# Designing a Minibinder Against a Streptomyces DUF551 Domain-Containing Protein

The target is a DUF551 domain-containing protein from Streptomyces.

Target sequence: MDTEAKSYPLPDGRDIGEAVDSALKASHAADLRLGRVMAVVTAAAVRDVLTDCDHDAPFDAEWVEVTETGDGSLFATGWYWSASGERTAFEDVIGDPANKVFDINEWTPHLDETNREVWQPISERLPDDSDGRAMWRINLAAAAALPLA

Starting minibinder sequence: QKLTDLEIRWIPYKLAKIAEKYSGVENRQYHPGFVREVSRVIRQFFPGITPEEMAEALRLLAESGDPEAAAARIVAELLARHQ

Co-folded model of the target and the binder:
Amino acid sequence: MDTEAKSYPLPDGRDIGEAVDSALKASHAADLRLGRVMAVVTAAAVRDVLTDCDHDAPFDAEWVEVTETGDGSLFATGWYWSASGERTAFEDVIGDPANKVFDINEWTPHLDETNREVWQPISERLPDDSDGRAMWRINLAAAAALPLA
Amino acid sequence: QKLTDLEIRWIPYKLAKIAEKYSGVENRQYHPGFVREVSRVIRQFFPGITPEEMAEALRLLAESGDPEAAAARIVAELLARHQ
Repeated sequence: MDTEAKSYPLPDGRDIGEAVDSALKASHAADLRLGRVMAVVTAAAVRDVLTDCDHDAPFDAEWVEVTETGDGSLFATGWYWSASGERTAFEDVIGDPANKVFDINEWTPHLDETNREVWQPISERLPDDSDGRAMWRINLAAAAALPLA
Repeated sequence: QKLTDLEIRWIPYKLAKIAEKYSGVENRQYHPGFVREVSRVIRQFFPGITPEEMAEALRLLAESGDPEAAAARIVAELLARHQ
């Protein structure tokens, strides 16, 4: 009498292809959702850095300046822009150097190639820096308005 | 590409925070969370890093009783080789 051989048959190739496509779409959607959440948090972090978490304090930042790093993720440069286009160093406003800008850079590196279609449309390209690195400014109001789900 | 002064200061700061986060983990240089977080930060700024350099960075950071000093040494060595 035959013992039943173990079998690991490949399902129909159409079913496999559909499963792969569905899984890749879900993965991409998760990347975009993370991008939206990180953009929202970045905008809040800029406000908190500039106001020392004081919701009544004046707040003139419209854009945060970022650069692309070697793996295509974003990193805040230490500058922001007003609605009128005036460029300001965070250091000149808060008096405390890099450490407070680090709070913004906890989040900006999660804006990367996997979610570029989230952050790029709410950004404006700036001239490349002196080393040819891509530079952008992200609209903070647009970032804050992104859906979390 | 040339790193900015802010990036050069941020990298060791972040690496030290990661080391602190995993300070209670035995053999943390092999822990998948530690490896993932450290390698992400390093590759963000040193995309040309070799596997040997990454393994050494992980070891130095994991074994150090002074993660700020280890992180500073790691970054200084990578800057010297890749910038």

Every structure and every binding outcome described here was computed by a structure prediction model; none was measured.

1. Problem: Does the Q1A/E7D/F45L variant outperform the template, here the starting design, at binding?

Solution: No, it is predicted to underperform by a wide margin. In the template, the binder's Gln1 hydrogen-bonds to target Arg133, Glu7 on helix 1 forms a salt bridge with the same arginine, and Phe45 on helix 2 packs against Thr69 and Phe75. The variant gets no reliable modelled pose. All three new side chains are smaller, which may cost contact, but the edits can't be separated. The template stays.

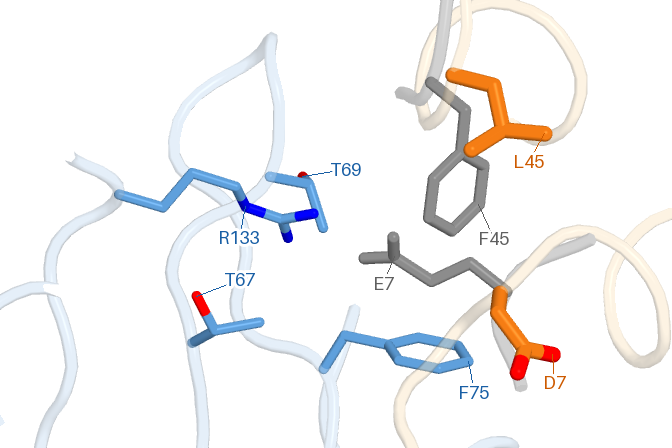
Close-up of E7D and F45L laid onto the earlier design's pose, with the old side chains in gray, the new ones in orange and target residues including Phe75 and Arg133 in blue. These views use one predicted model apiece and draw its polar contacts as dashes; the description keeps to bonds found in a majority of the models.

2. Problem: Evaluate how E7W/K17W/P47N affects this binder compared with the template.

Solution: It probably falls far below the reference, by prediction. Two charged residues on helix 1 become tryptophan: Glu7, which pairs with target Arg133, and Lys17, which pairs with target Glu106. Pro47, in a loop, packs on Gly70. No dependable pose is predicted for the variant. Losing two charge pairs at once is a plausible reason, though P47N may contribute. The template is unchanged.

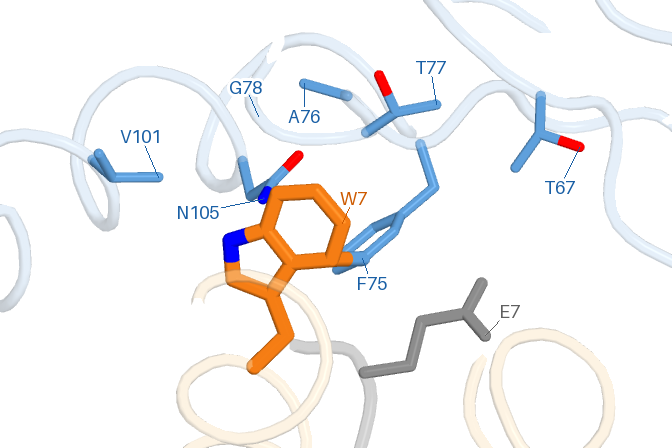
Close-up of E7W near target residues Phe75, Thr77 and Val101.

3. Problem: What's E7R/R43N/F45H likely to do to binding?

Solution: Likely diminish it severely, according to the model. Glu7 sits beside target Arg133, so arginine there puts two positive charges face to face, which probably hurts. On helix 2, Arg43 makes only a marginal contact with Asp71, while Phe45 packs on Thr69 and Phe75. The variant's pose can't be trusted, and the three edits share the blame. None is kept.

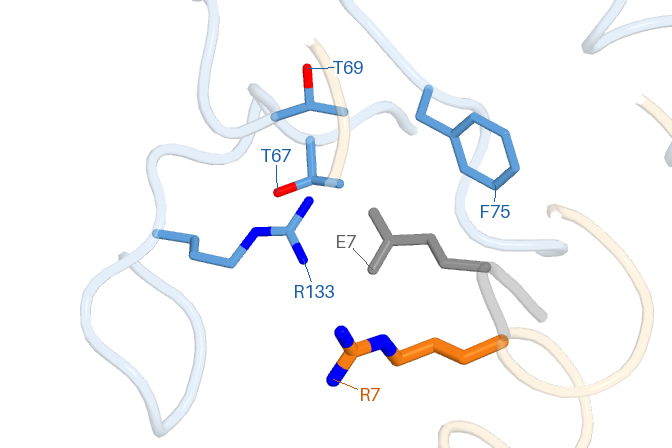
Close-up of E7R laid onto the earlier design's pose, with target residues Phe75 and Arg133.

4. Problem: Does the Q1M/L6F/Q44M variant outperform the template at binding?

Solution: Yes, it is predicted to outperform by a wide margin. On helix 1, Leu6 packs on target Phe75 and Phe102; Phe6 keeps both and also reaches Thr77, Gly78 and Val101. Met1 still packs on Arg133 without Gln1's hydrogen bond. Met44, on helix 2, gives up a hydrogen bond to Ser73 but keeps its backbone-to-backbone bond with Gly70. Elsewhere, Arg9 gains a salt bridge with Glu91, and Tyr13 a hydrogen bond to Asp103. The larger aromatic ring may help, but no single edit can claim the gain. All three edits enter the template.

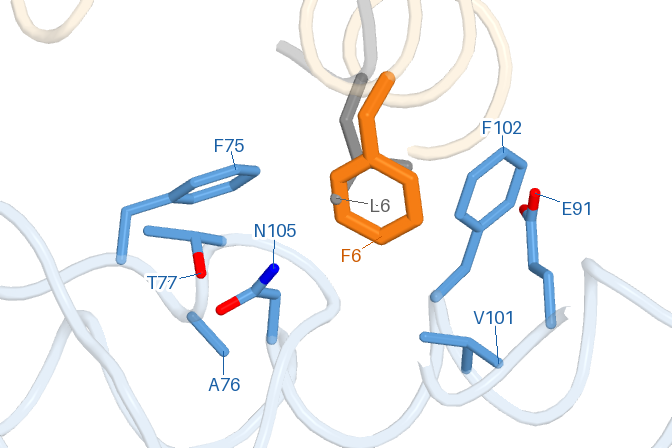
Close-up of L6F among target residues Phe75, Thr77, Val101 and Phe102.

5. Problem: Evaluate how F6Y affects this binder compared with the template.

Solution: It probably matches the reference, by prediction. Tyr6 packs on the same five target residues as Phe6: Phe75, Thr77, Gly78, Val101 and Phe102. Its side chain adds a hydrogen bond to the backbone of Val101, with no clear predicted benefit. The shared aromatic ring probably explains the similar result. The template keeps Phe6.

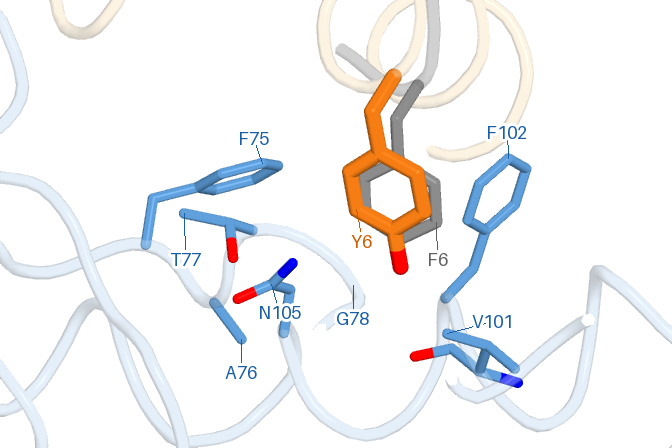
Close-up of F6Y with target residues Phe75, Thr77, Val101 and Phe102.

6. Problem: What's F6Y/Y13F/R43Y likely to do to binding?

Solution: Likely diminish it greatly, in the model's estimate. F6Y alone changed little, so suspicion falls on the other two edits or on the combination. Phe13, on helix 1, still packs on target Asn99 and Phe102 but has no hydroxyl to hydrogen-bond with Asp103, a likely cost. Tyr43, on helix 2, packs on Asp71, where Arg43 made little contact. Trp10 also loses its hydrogen bond to the backbone of Phe102. The template stays put.

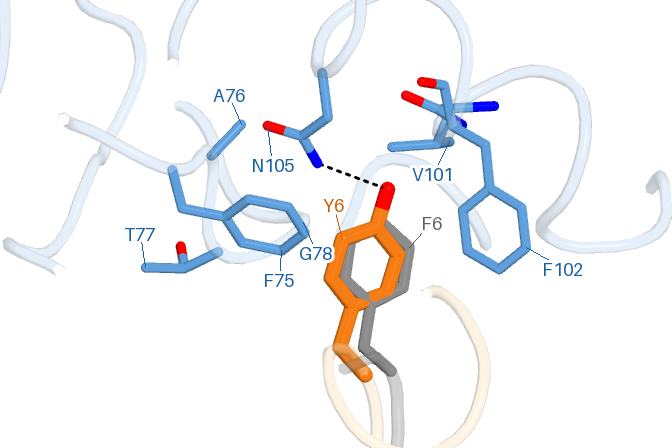
Close-up of F6Y, from the variant that also carries Y13F and R43Y, near target residues Phe75, Val101 and Phe102.

7. Problem: Does the F6E/R9W/K14R variant outperform the template at binding?

Solution: No, it is predicted to underperform badly. All three edits lie on helix 1. Glu6 keeps only Phe75 of Phe6's five target contacts. Trp9 cannot form Arg9's salt bridge with Glu91, and Arg14 loses the one Lys14 made with Glu106, despite having the same charge. A charged side chain probably suits the mostly nonpolar surroundings of position 6 poorly, but the edits came together. None is carried forward.

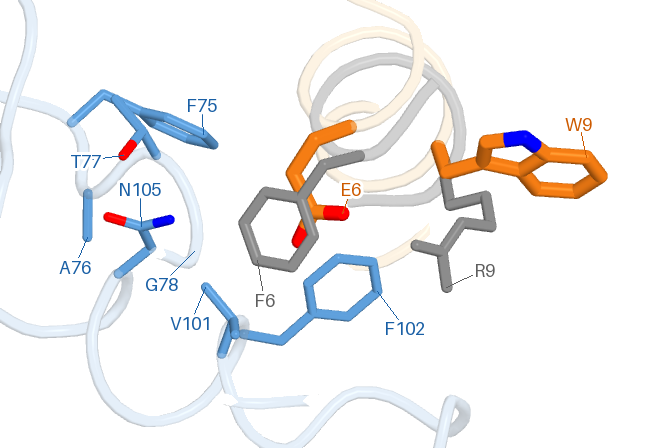
Close-up of F6E and R9W with target residues Phe75, Thr77, Val101 and Phe102.

8. Problem: Evaluate how W10N affects this binder compared with the template.

Solution: It probably outperforms the reference, by prediction. Trp10, on helix 1, packs on target Phe75, Phe102 and Asn105. Asn10 still packs on both phenylalanines and forms a hydrogen bond to Asn105. Nearby, Lys14 gains packing on Phe75 and a hydrogen bond to the backbone of Asn105, while Phe6 loses its contact with Phe75. A small polar side chain may simply pair better with Asn105 than a bulky ring does. W10N joins the template.

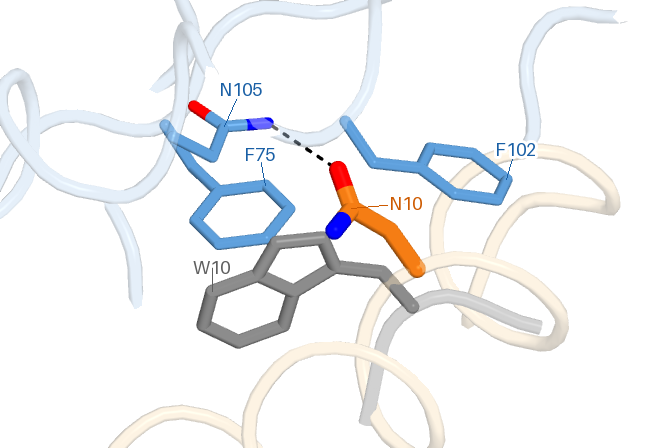
Close-up of W10N with target residues Phe75, Phe102 and Asn105.

9. Problem: What's K2L/R9I/Y13R/R40Y likely to do to binding?

Solution: Likely diminish it heavily, the model suggests. In the template, Lys2 packs on target Asp131, Arg9 pairs with Glu91, Tyr13 hydrogen-bonds to Asp103, and Arg40, on helix 2, forms salt bridges with Asp71 and Asp112. No credible pose is predicted for the variant. Three of the edits remove a positive charge near acidic target residues, a probable cost, but their shares can't be told apart. The template is retained.

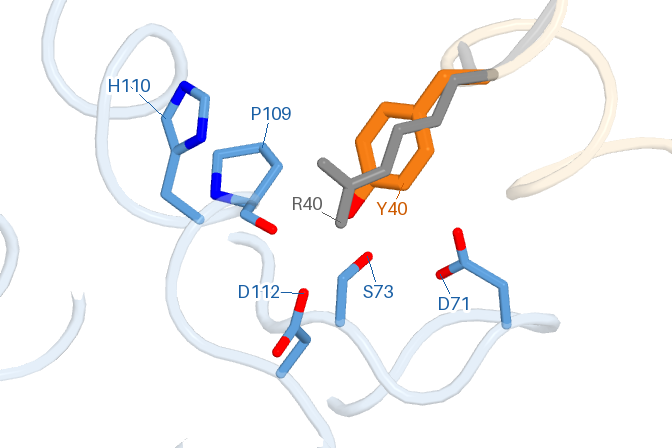
Close-up of R40Y laid onto the earlier design's pose, with target residues Asp71, Pro109 and Asp112.

10. Problem: Does the M44K variant outperform the template at binding?

Solution: No, it is predicted to underperform by a wide margin. This is a single edit, so the loss belongs to it. Met44, on helix 2, packs on target Thr69, Phe75 and Pro109, and its backbone bonds with that of Gly70. With lysine there, the predicted pose becomes unreliable. A positive charge probably fits poorly in this largely uncharged patch. Met44 remains.

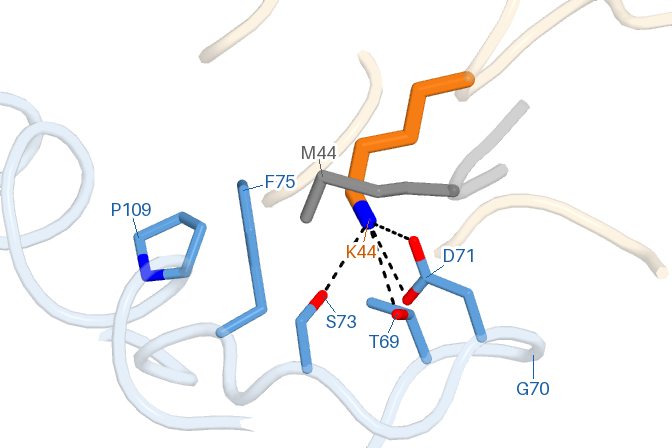
Close-up of M44K with target residues Thr69, Gly70, Phe75 and Pro109.

11. Problem: Evaluate how E7K affects this binder compared with the template.

Solution: It probably falls far short of the reference, by prediction. Again the edit stands alone. Glu7, on helix 1, packs on target Phe75 and forms a salt bridge with Arg133. Lysine reverses the charge, so attraction probably becomes repulsion, and the model finds no firm pose. Glu7 stays in the template.

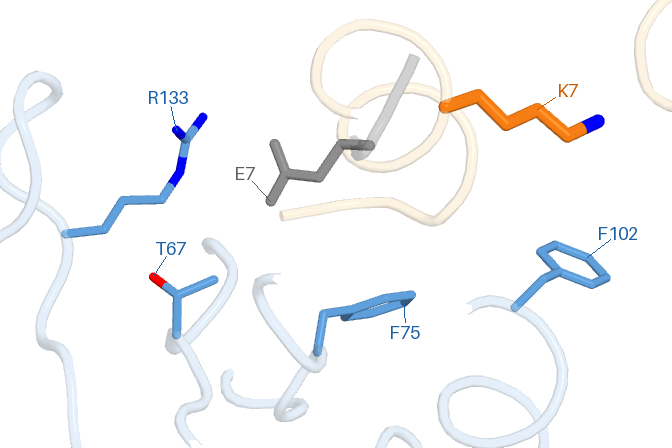
Close-up of E7K with target residues Phe75, Phe102 and Arg133.

12. Problem: What's I11T/E20R/R28P/A62G likely to do to binding?

Solution: Likely enhance it, according to the prediction. None of these positions has a steady contact with the target, before or after: residues 11 and 20 are on helix 1, 28 is in a loop, and 62 is on helix 3. The contacts therefore don't explain the gain, and it can't be divided among the edits. All four enter the template.

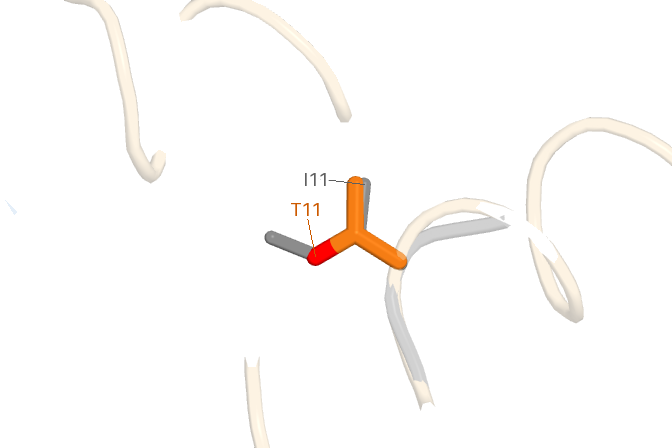
Close-up of I11T, with no target residue close enough to be drawn.

13. Problem: Does the M44Q variant outperform the template at binding?

Solution: No, the two are predicted to perform alike. Gln44 packs on the same target residues as Met44, namely Thr69, Phe75 and Pro109, keeps the backbone bond with Gly70, and adds a hydrogen bond to Ser73. Glutamine is polar but uncharged, which may be why it is tolerated here when lysine is not. Met44 is kept.

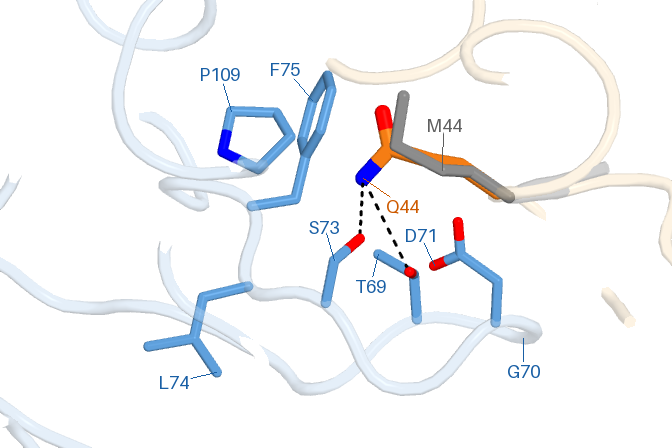
Close-up of M44Q with target residues Thr69, Gly70, Ser73 and Pro109.

14. Problem: Evaluate how F6Y/N10Y/M44Q/I49V affects this binder compared with the template.

Solution: It probably trails the reference by a long way, by prediction. F6Y and M44Q each looked neutral alone, though F6Y was tested before Asn10 arrived. Tyr10 packs on target Phe75, Phe102 and Asn105 but loses Asn10's hydrogen bond to Asn105, a possible cause. Residue 49, in a loop, has no steady contact with the target. The combination leaves the exact culprit open, and the template doesn't change.

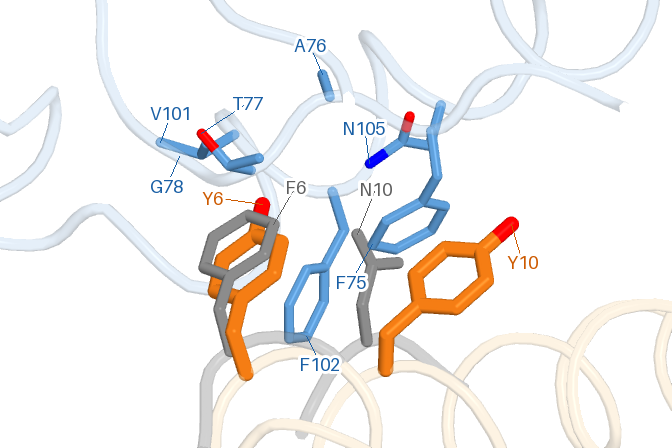
Close-up of F6Y and N10Y with target residues Phe75, Val101, Phe102 and Asn105.

15. Problem: What's F6N likely to do to binding?

Solution: Likely diminish it sharply, in the model's view. Phe6 packs on target Thr77, Gly78, Val101 and Phe102. Asparagine, the only edit here, is smaller and polar and has no aromatic ring, so it probably fills this site poorly. The variant has no trustworthy pose. Phe6 holds its place.

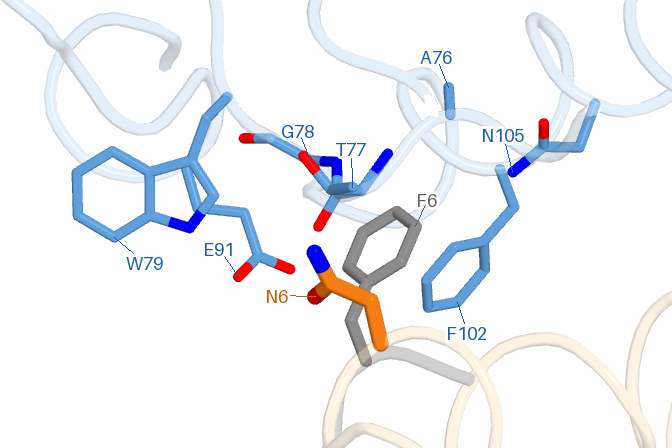
Close-up of F6N laid onto the earlier design's pose, with target residues Thr77, Gly78 and Phe102.

16. Problem: Does the K2L/N10F/Y13W/K17E variant outperform the template at binding?

Solution: No, it is predicted to underperform greatly. Leu2 loses the firm contacts Lys2 made with Asp131. Phe10 packs on target Asn105 but cannot hydrogen-bond to it, and Trp13 loses Tyr13's hydrogen bond to Asp103. Lys17's salt bridge with Asp103 also goes, and Glu17 sits near Glu106, where like charges probably repel. Which loss matters most is unclear. The template stands.

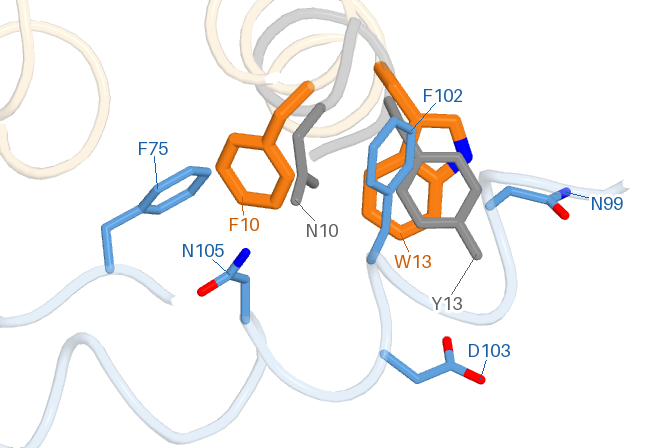
Close-up of N10F and Y13W with target residues Phe75, Phe102, Asp103 and Asn105.

17. Problem: Evaluate how F6L/R40E/L79R affects this binder compared with the template.

Solution: It probably ranks far below the reference, by prediction. Leu6 replaces an aromatic ring. On helix 2, Arg40 forms a salt bridge with target Asp112, so Glu40 would set negative against negative, a likely penalty. Leu79, on helix 4, has no steady target contact. No solid pose is predicted, and the edits can't be weighed separately. None is adopted.

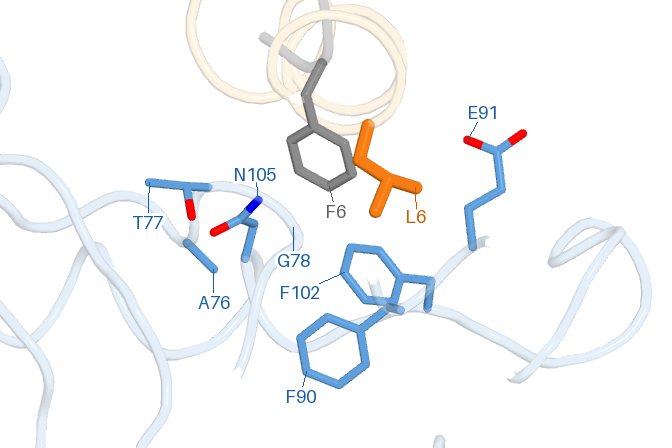
Close-up of F6L with target residues Thr77, Gly78 and Phe102.

The best design overall is therefore the template formed by Q1M/L6F/Q44M, then W10N, then I11T/E20R/R28P/A62G. It is predicted to bind far better than the starting design.

Final minibinder sequence: MKLTDFEIRNTPYKLAKIARKYSGVENPQYHPGFVREVSRVIRMFFPGITPEEMAEALRLLGESGDPEAAAARIVAELLARHQ

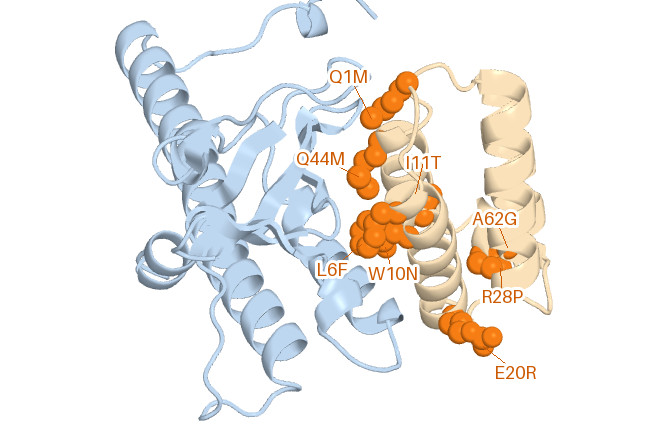
The whole final complex, with the target in pale blue, the binder in pale orange and the side chains that differ from the start as orange spheres.

What does this target want from a binder? The predictions favor a helix 1 that mixes aromatic, polar and charged side chains. Position 6 wants an aromatic ring near target Thr77, Val101 and Phe102: phenylalanine and tyrosine look equivalent alone, while asparagine fails. Position 7 wants glutamate facing Arg133; lysine alone is heavily penalized, and every other replacement tried there also lost, though in company. At position 10, asparagine beats tryptophan beside Asn105, and larger aromatics appeared only in losing combinations.

On helix 2, position 44 accepts methionine or glutamine but not lysine. Arg40 near Asp112, and Lys14 and Lys17 near Asp103 and Glu106, suggest keeping positive charge opposite the target's acidic residues. Tyr13, with its hydrogen bond to Asp103, and Phe45, packed on Thr69 and Phe75, also look worth keeping. The evidence for these five is weaker, because their replacements were always tested alongside other edits.

Above all, the predictions advise against reversing a charge that already has a partner. They also leave a puzzle: four edits away from the interface came with a gain that the contacts cannot explain.